# Variants of a minibinder against a protein-tyrosine-phosphatase

The target is a protein-tyrosine-phosphatase from Pseudomonadota.

Target sequence: MTDTIRSVLFVCLGNICRSPSAEAVFRHKAEEKGLLLKIDSAGTQGYHTGASPDERSVEAGSARGYNFDGITCRKVTKQDFSDFDLIIAMDEMNLRGLQSECPEQYQDKIKLFMSFSGLDDDIIPDPYYGGKKGFEYVLDLIEASADGLVEHISALLVLEE

Starting minibinder: QYSPREARRIKKGFRHVYRALLSVLGPDNPARAEELAARVYSRLGYSPAIIEASLRELRRQAAAGEIWR

Co-folded model of the target and the binder:
């Protein structure tokens, strides 16, 4: 496996709340640091394929300056495991769903997003049934995890100098 | 000017970066891994003060055998 990361896929259940927010936040932070990456999001289920992200996620994220334009729901495909260097699960159920579909040779591409955060929280919880505070909390966790992921990718790049 | 919670996050992230670098460089390269980790964090805009604090904590953890926990 190459150590260099050029592409990142964010994955949650439906691809309407958490993984679109992760994509938008991480794209913003990666751009701020000059990282040129392929960035996308998908769901372990295809219930909402073709839909735009949940309006509550978009409202909360856009208020912080993140851009959700062009993000549409899709289901993870087998091709994604070969096409992306890193595949990021929001919670343990997403992780297990990805592992069950993933060819053995690509299993080490799958990581929990919170593993990059430096925080004690283990997963990014589903905000669907939460109020406005739930969506803000999820964004706080996503921001910390995205910062850590930028740090990780930047470290691997410095080794190429 | 980092809150205590922010500072803890940054120090843990710094250790994560150090471990990633050391894993690629090999176990005989702690000084180089420290240098590169500090360089990465400096380029990312972290303050000299938090980088120094992160190095101090990392060195304490290494001396205590806690780096890989």
């Amino acid at each position: 496996m190459t150590d260099t990361i050029r592409s990142v896929l964010f994955v949650c259940l439906g691809n309407i709340c958490r993984s679109p927010s992760a994509e938008a936040v991480f794209r913003h932070k990666a751009e701020e640091k000059g990282l040129l990456l392929k960035i996308d999001s998908a769901g372990t289920q295809g219930y909402h394929t073709g839909a735009s992200p949940d309006e509550r996620s978009v409202e909360a994220g856009s208020a912080r300056g993140y851009n959700f334009d062009g993000i549409t729901c899709r289901k993870v495909t087998k091709q994604d495991f070969s096409d992306f260097d890193l595949i990021i699960a929001m919670d343990e159920m997403n992780l297990r769903g990805l592992q069950s579909e993933c060819p053995e040779q690509y299993q080490d591409k799958i990581k929990l997003f919170m593993s990059f955060s430096g925080l004690d929280d283990d997963i990014i919880p589903d905000p669907y049934y939460g109020g406005k505070k739930g969506f803000e909390y999820v964004l706080d966790l996503i921001e910390a995890s995205a910062d850590g992921l930028v740090e990780h990718i930047s470290a691997l790049l410095v080794l190429e100098e | 000017q980092y809150s205590p919670r922010e500072a803890r996050r940054i120090k843990k992230g710094f250790r994560h970066v150090y471990r990633a670098l050391l894993s690629v460089l090999g176990p005989d390269n702690p000084a180089r891994a420290e240098e590169l980790a500090a360089r990465v964090y400096s380029r990312l805009g972290y303050s000299p003060a938090i980088i120094e604090a992160s190095l101090r904590e990392l060195r304490r953890q290494a001396a205590a055998g806690e780096i890989w926990r």

Every structure and binding effect here is computed by a predictive model, not measured.

## Round 1: Arg9Met + Leu36Ile + Leu44Lys

Binder Arg9 touches target Leu119 and forms a salt bridge with Glu151. Binder Leu36 rests on target Val158, while Leu44 lies against target Lys33, Glu151 and Ser154.

If these changes were made, binding would probably be severely compromised. The model finds no reliable placement. Losing an ion pair while charging a packing position is a plausible cause.

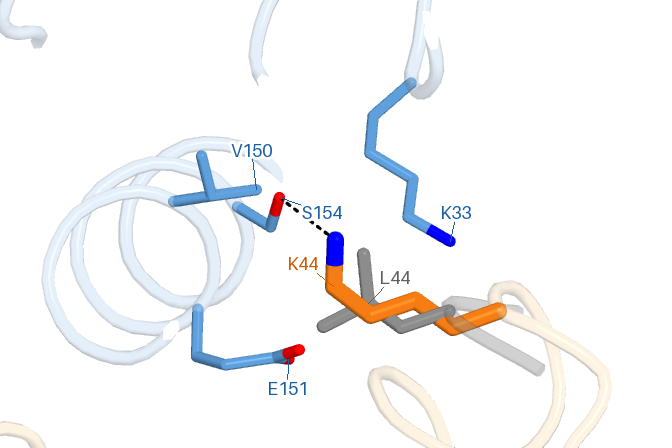
Leu44Lys, with the old side chain gray, the new one orange, and target Lys33, Val150, Glu151 and Ser154 blue. Here and below, any dashes link polar atoms that lie close in one sampled model; the text follows the consensus of the predictions, so the two can differ.

## Round 2: Arg9His + Leu21Val + Leu36Ser

Arg9 and Leu36 change again, alongside Leu21, which covers target Ala155 and Leu159.

Taken together, these changes appear to strongly disfavor predicted binding. The binder relocates, with His9 on target Tyr129, Val21 grazing target Asp122 and Ser36 unpartnered. The original site has probably lost too many anchors.

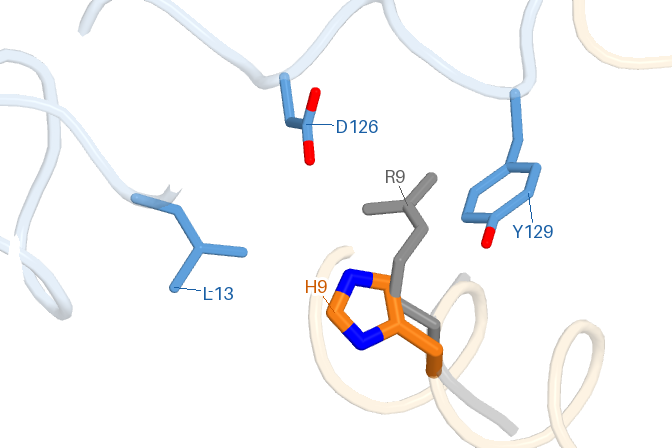
Arg9His near target Leu13, Asp126 and Tyr129, with the earlier binder overlaid on the variant's pose.

## Round 3: Ala20Leu + Leu36Val

Ala20, on the binder's first helix, only brushes target His152. Leu36, on the second, meets target Val158.

Here the pair raises predicted binding sharply, and the variant becomes the current lead. Leu20 reaches target His152 and Leu156, while Val36 retains the Val158 contact. The longer side chain at 20 likely fills space that alanine leaves empty.

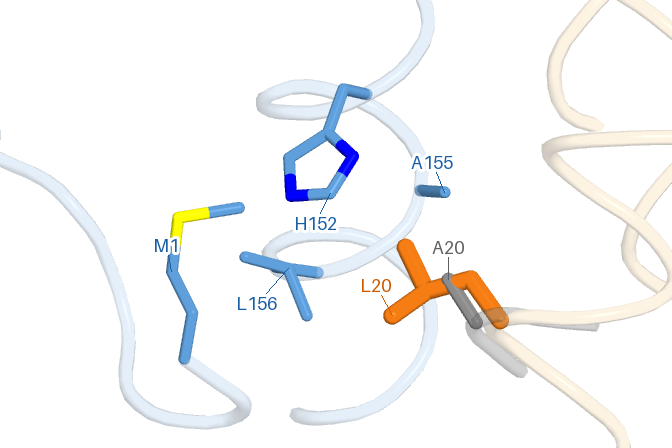
Ala20Leu beside target Met1, His152, Ala155 and Leu156.

## Round 4: Arg39Glu + Leu44Lys

Arg39 hardly reaches target Val158. Leu44 supplements its packing with a backbone hydrogen bond to target Lys33.

The takeaway for this pair is that predicted binding deteriorates badly. No dependable pose emerges. Both variants carrying Lys44 behave this way, suggesting repulsion from target Lys33, although neither isolates it.

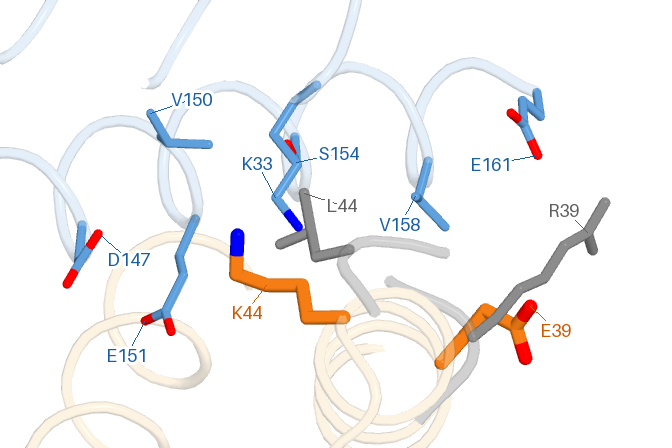
Arg39Glu + Leu44Lys with target residues including Lys33, Glu151, Val158 and Glu161.

## Round 5: Arg9Trp + Leu20Ser + Tyr41Asn

Arg9 pairs with target Glu151, against which Tyr41 also packs and hydrogen-bonds. Leu20 covers target His152 and Leu156.

With all three changed, binding drops steeply, per the model. The binder has no settled position, perhaps because it gives up nonpolar surface and two partners of Glu151 at once.

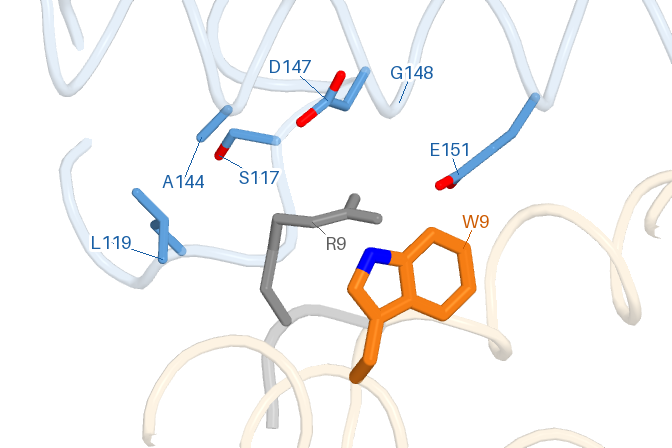
Arg9Trp, overlaid on the earlier pose, near target Leu119, Ala144 and Glu151.

## Round 6: Lys12Arg + Val24Arg

Lys12 lies on target Gly118 and pairs with Asp120. Binder Val24 touches target Thr2 and Leu159.

With both changes, binding would be expected to improve, and this becomes the current lead. Arg12 keeps lysine's contacts and adds a hydrogen bond to the Gly118 backbone. Arg24 still meets Leu159 and gains a salt bridge to target Asp3. Arginine's reach and multiple hydrogen-bond donors seem to suit these target loops.

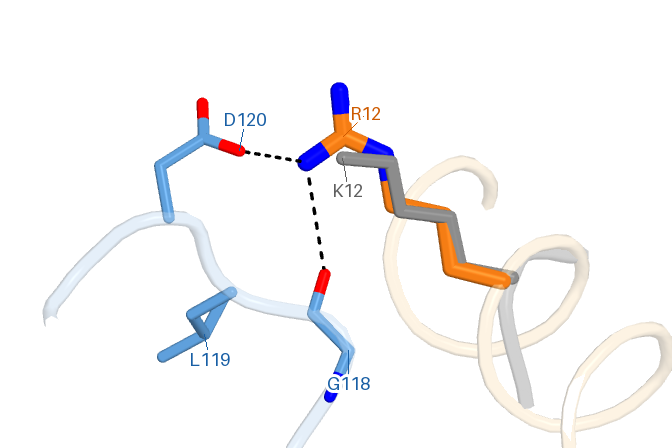
Lys12Arg beside target Gly118, Leu119 and Asp120.

## Round 7: Arg12Lys + Leu44Ile

Arg12 holds target Gly118 and Asp120, and Leu44 sits among target Lys33, Glu151 and Ser154.

As a pair, these changes appear to disfavor modelled binding. Lys12 keeps the salt bridge but loses the backbone hydrogen bond, while Ile44 retains leucine's partners. The missing bond is the likelier cause, though isoleucine's branching could contribute.

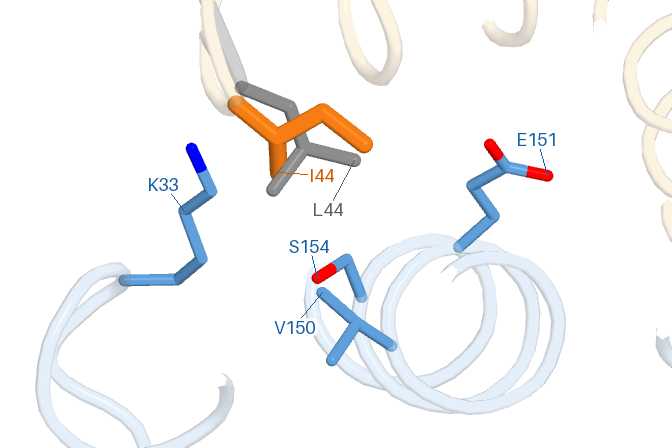
Leu44Ile among target Lys33, Val150, Glu151 and Ser154.

## Round 8: Arg9Glu + Arg39Ile

In the current lead, Arg9 touches target Ala144 and pairs with Glu151, while binder Arg39 skims target Val158.

Here the changes lower predicted binding greatly. Ile39 settles on Val158, but Glu9 has no lasting partner, and the polar bonds from binder Arg12 and His16 disappear. Repulsion between Glu9 and Glu151 may loosen this end of the first helix.

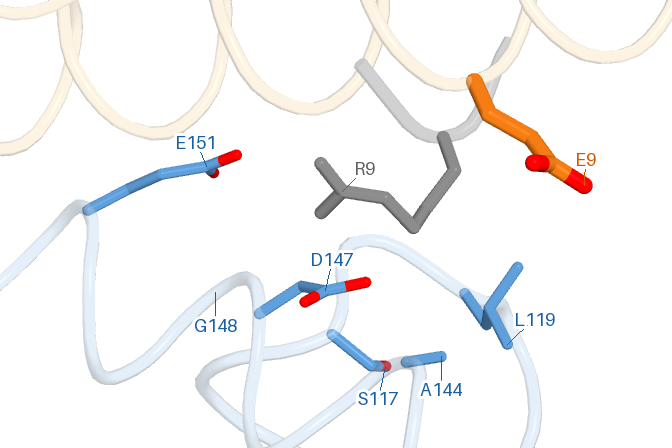
Arg9Glu with target residues including Ala144, Asp147 and Glu151.

## Round 9: Arg24Val + Tyr41Pro

Arg24 engages target Asp3 and Leu159, and Tyr41 engages target Glu151.

The upshot is that computed binding deteriorates severely, leaving no trustworthy pose. Earlier designs dock with Val24, so suspicion falls on proline, which lacks the backbone amide hydrogen needed within a helix.

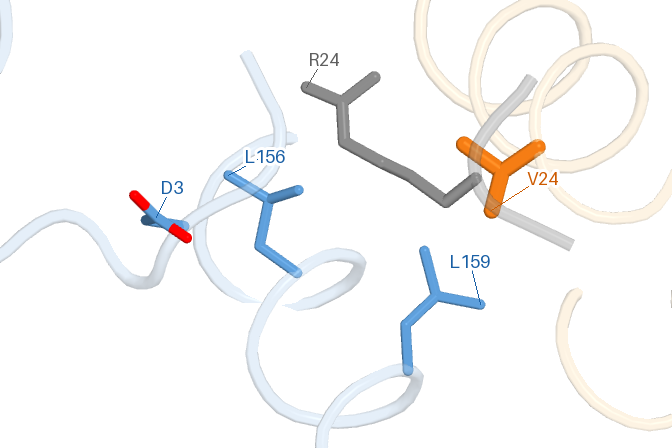
Arg24Val near target Asp3, Leu156 and Leu159.

## Round 10: Val36Leu + Tyr41Phe + Leu58Val

Val36 contacts target Val158, and Tyr41 hydrogen-bonds to target Glu151. Leu58, on the binder's third helix, makes no consistent target contact.

With this trio, binding rises, per the model, and the variant becomes the current lead. Phe41 leans on Glu151 without the hydrogen bond, Leu36 meets Val158, and Val58 stays off the interface. Binder His16 and Leu44 gain packing against target His152 and Val150, respectively. The helices may seat more snugly, but no single change can take the credit.

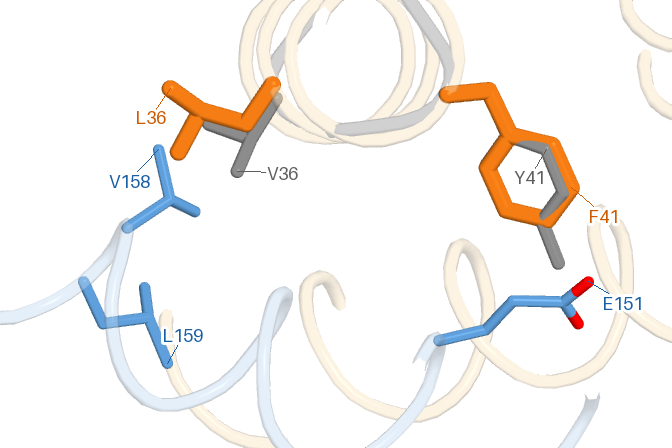
Val36Leu + Tyr41Phe with target Glu151, Val158 and Leu159.

## Round 11: Leu25Tyr + Leu36Phe

These binder leucines touch target Leu159 and Val158, respectively.

If both became aromatic, predicted binding would be heavily compromised. The model cannot place the variant with confidence. The rings may be too bulky together at the end of this target helix.

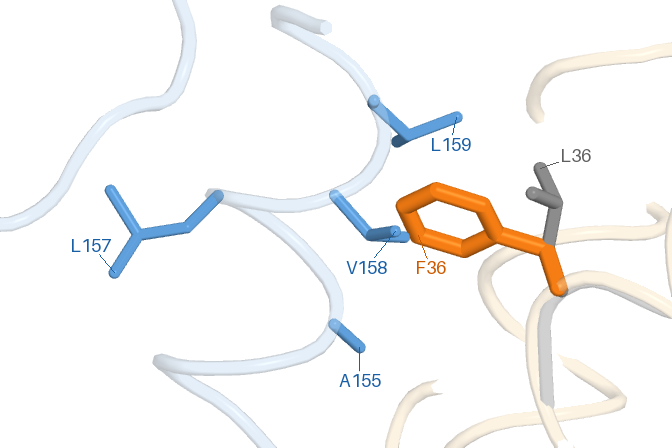
Leu36Phe, overlaid on the earlier pose, near target Ala155, Leu157, Val158 and Leu159.

## Round 12: Leu20Ala + Arg43Lys

Leu20 covers target His152 and Leu156, and Arg43 forms a salt bridge with target Glu161.

Together, these changes appear to disfavor predicted binding. Ala20 scarcely reaches His152, and Lys43 loses hold of Glu161. This fits the reading of round 3, although the broken ion pair may share responsibility.

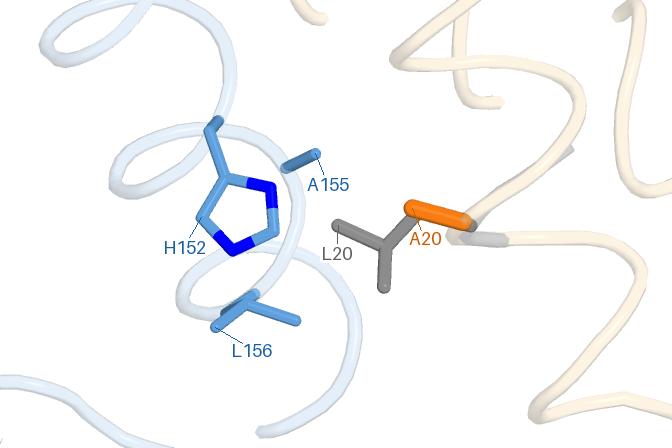
Leu20Ala beside target His152, Ala155 and Leu156.

## Round 13: Arg9Met + Leu21Tyr

Arg9 pairs with target Glu151, while Leu21 nestles against target Ala155 and Leu159.

Here the changes lower modelled binding sharply. As in round 2, the binder shifts, with Met9 on target Tyr129 and Tyr21 just brushing target Asp122. Both rounds replace Arg9 and Leu21, suggesting that one or both help specify the site.

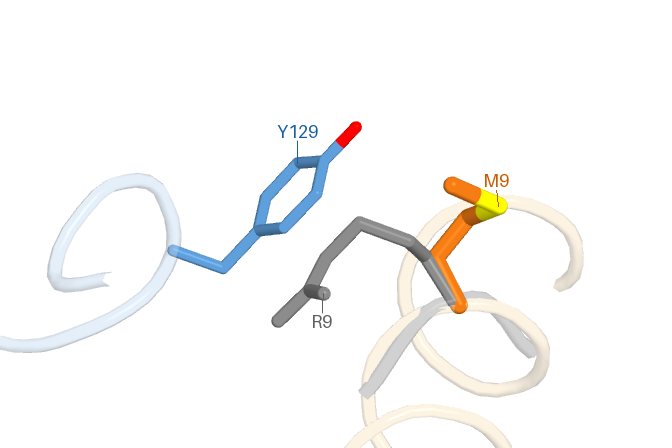
Arg9Met near target Tyr129, with the earlier binder overlaid on the variant's pose.

## Round 14: Arg12Lys + Arg24Trp

Arg12 bonds to target Gly118 and Asp120, and Arg24 spans target Asp3 and Leu159.

The takeaway is a large deterioration in predicted binding. Lys12 again lacks the backbone hydrogen bond. Trp24 touches Leu159 but cannot pair with Asp3, and binder Leu25 loses its Leu159 contact. Aromatic bulk seems a poor substitute for charge here.

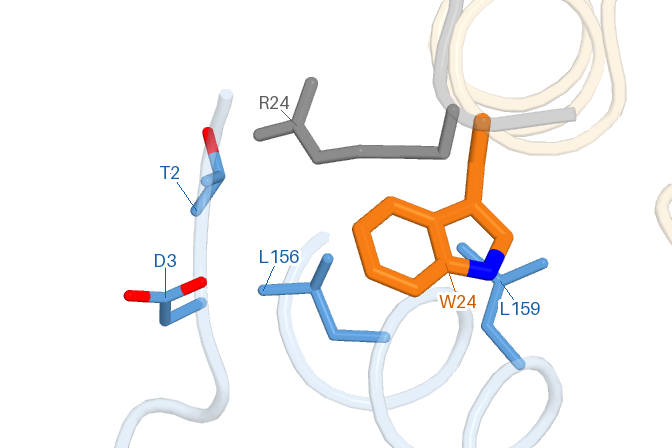
Arg24Trp among target Thr2, Asp3, Leu156 and Leu159.

## Round 15: Leu21Phe + Leu36Phe + Leu44Gly

Leu21 contacts target Ala155 and Leu159, Leu36 contacts target Val158, and Leu44 contacts target Lys33, Val150, Glu151 and Ser154.

With these replaced, binding drops markedly, per the model. Both rings keep the leucines' partners, and Phe21 adds Val158, but Gly44 retains only its backbone hydrogen bond. Binder Leu25 and Tyr46 also lose packing. A cavity at 44 and crowding by the rings could both contribute.

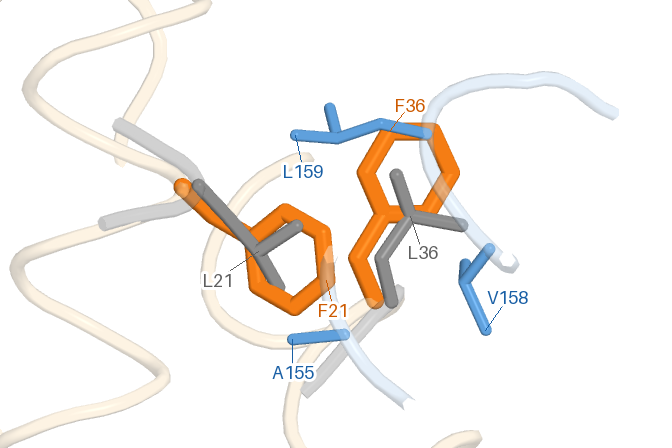
Leu21Phe + Leu36Phe against target Ala155, Val158 and Leu159.

## Round 16: Arg12Tyr + Val17Asn + Phe41Ser

Arg12 grips target Gly118 and Asp120. Binder Val17 and Phe41 both lean on target Glu151, and Val17 also meets target Ala155.

If these changes were made, binding would be expected to suffer greatly. Tyr12 merely rests on Gly118, and Ser41 loses contact. Asn17 gains a hydrogen bond to the Glu151 backbone, apparently too little to repay the lost salt bridge and packing.

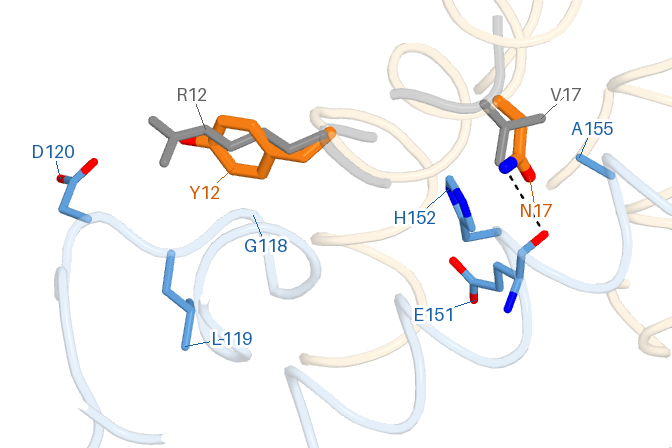
Arg12Tyr + Val17Asn with target residues including Gly118, Asp120, Glu151 and Ala155.

## Round 17: Val17Arg + Leu20Tyr

Val17 faces target Glu151 and Ala155, a helical turn from where Leu20 meets target His152 and Leu156.

Taken together, the changes appear to strongly disfavor computed binding. No convincing pose results, possibly because the larger, more polar side chains cannot fit between the closely packed helices.

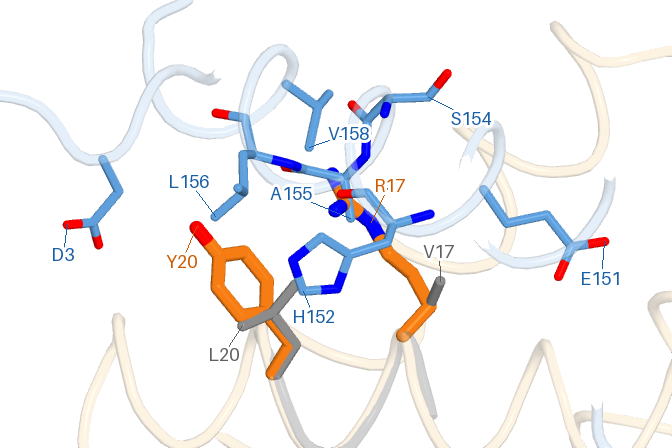
Val17Arg + Leu20Tyr, overlaid on the earlier pose, near target Glu151, His152, Ala155 and Leu156.

## What the predictions favor

The best design overall comes from round 10. It carries Lys12Arg + Ala20Leu + Val24Arg + Tyr41Phe + Leu58Val, with position 36 back at leucine. Its interface is confidently modelled, and its predicted binding is far better than the start's.

Final sequence: QYSPREARRIKRGFRHVYRLLLSRLGPDNPARAEELAARVFSRLGYSPAIIEASLREVRRQAAAGEIWR

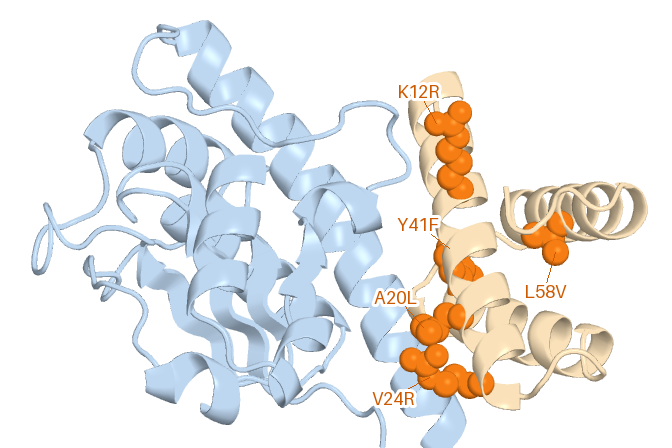
The final complex, with the target pale blue, the binder pale orange and side chains differing from the start as orange spheres.

The predictions favor a nonpolar face against the target helix from Val150 to Leu159. The binder's first helix supplies Val17 and leucines at 20, 21 and 25. Its second supplies Leu36, Val40, Phe41 and Leu44. Position 36 also accommodates valine, and the ring at 41 appears not to need a hydroxyl.

Around that face, the model prefers arginines at binder positions 9, 12, 24 and 43, paired with target Glu151, Asp120, Asp3 and Glu161, respectively. Binder His16 and Tyr46, never varied, add hydrogen bonds to target His152 and Glu151.

Because every round combines changes, individual warnings remain inferences. The predictions argue against replacing those arginines, even with lysine at 12 or 43, and against putting proline in the second helix. They also disfavor shrinking the side chains at 20, 21, 41 or 44, introducing charge at 17 or 44, and crowding aromatic rings around target Ala155, Val158 and Leu159.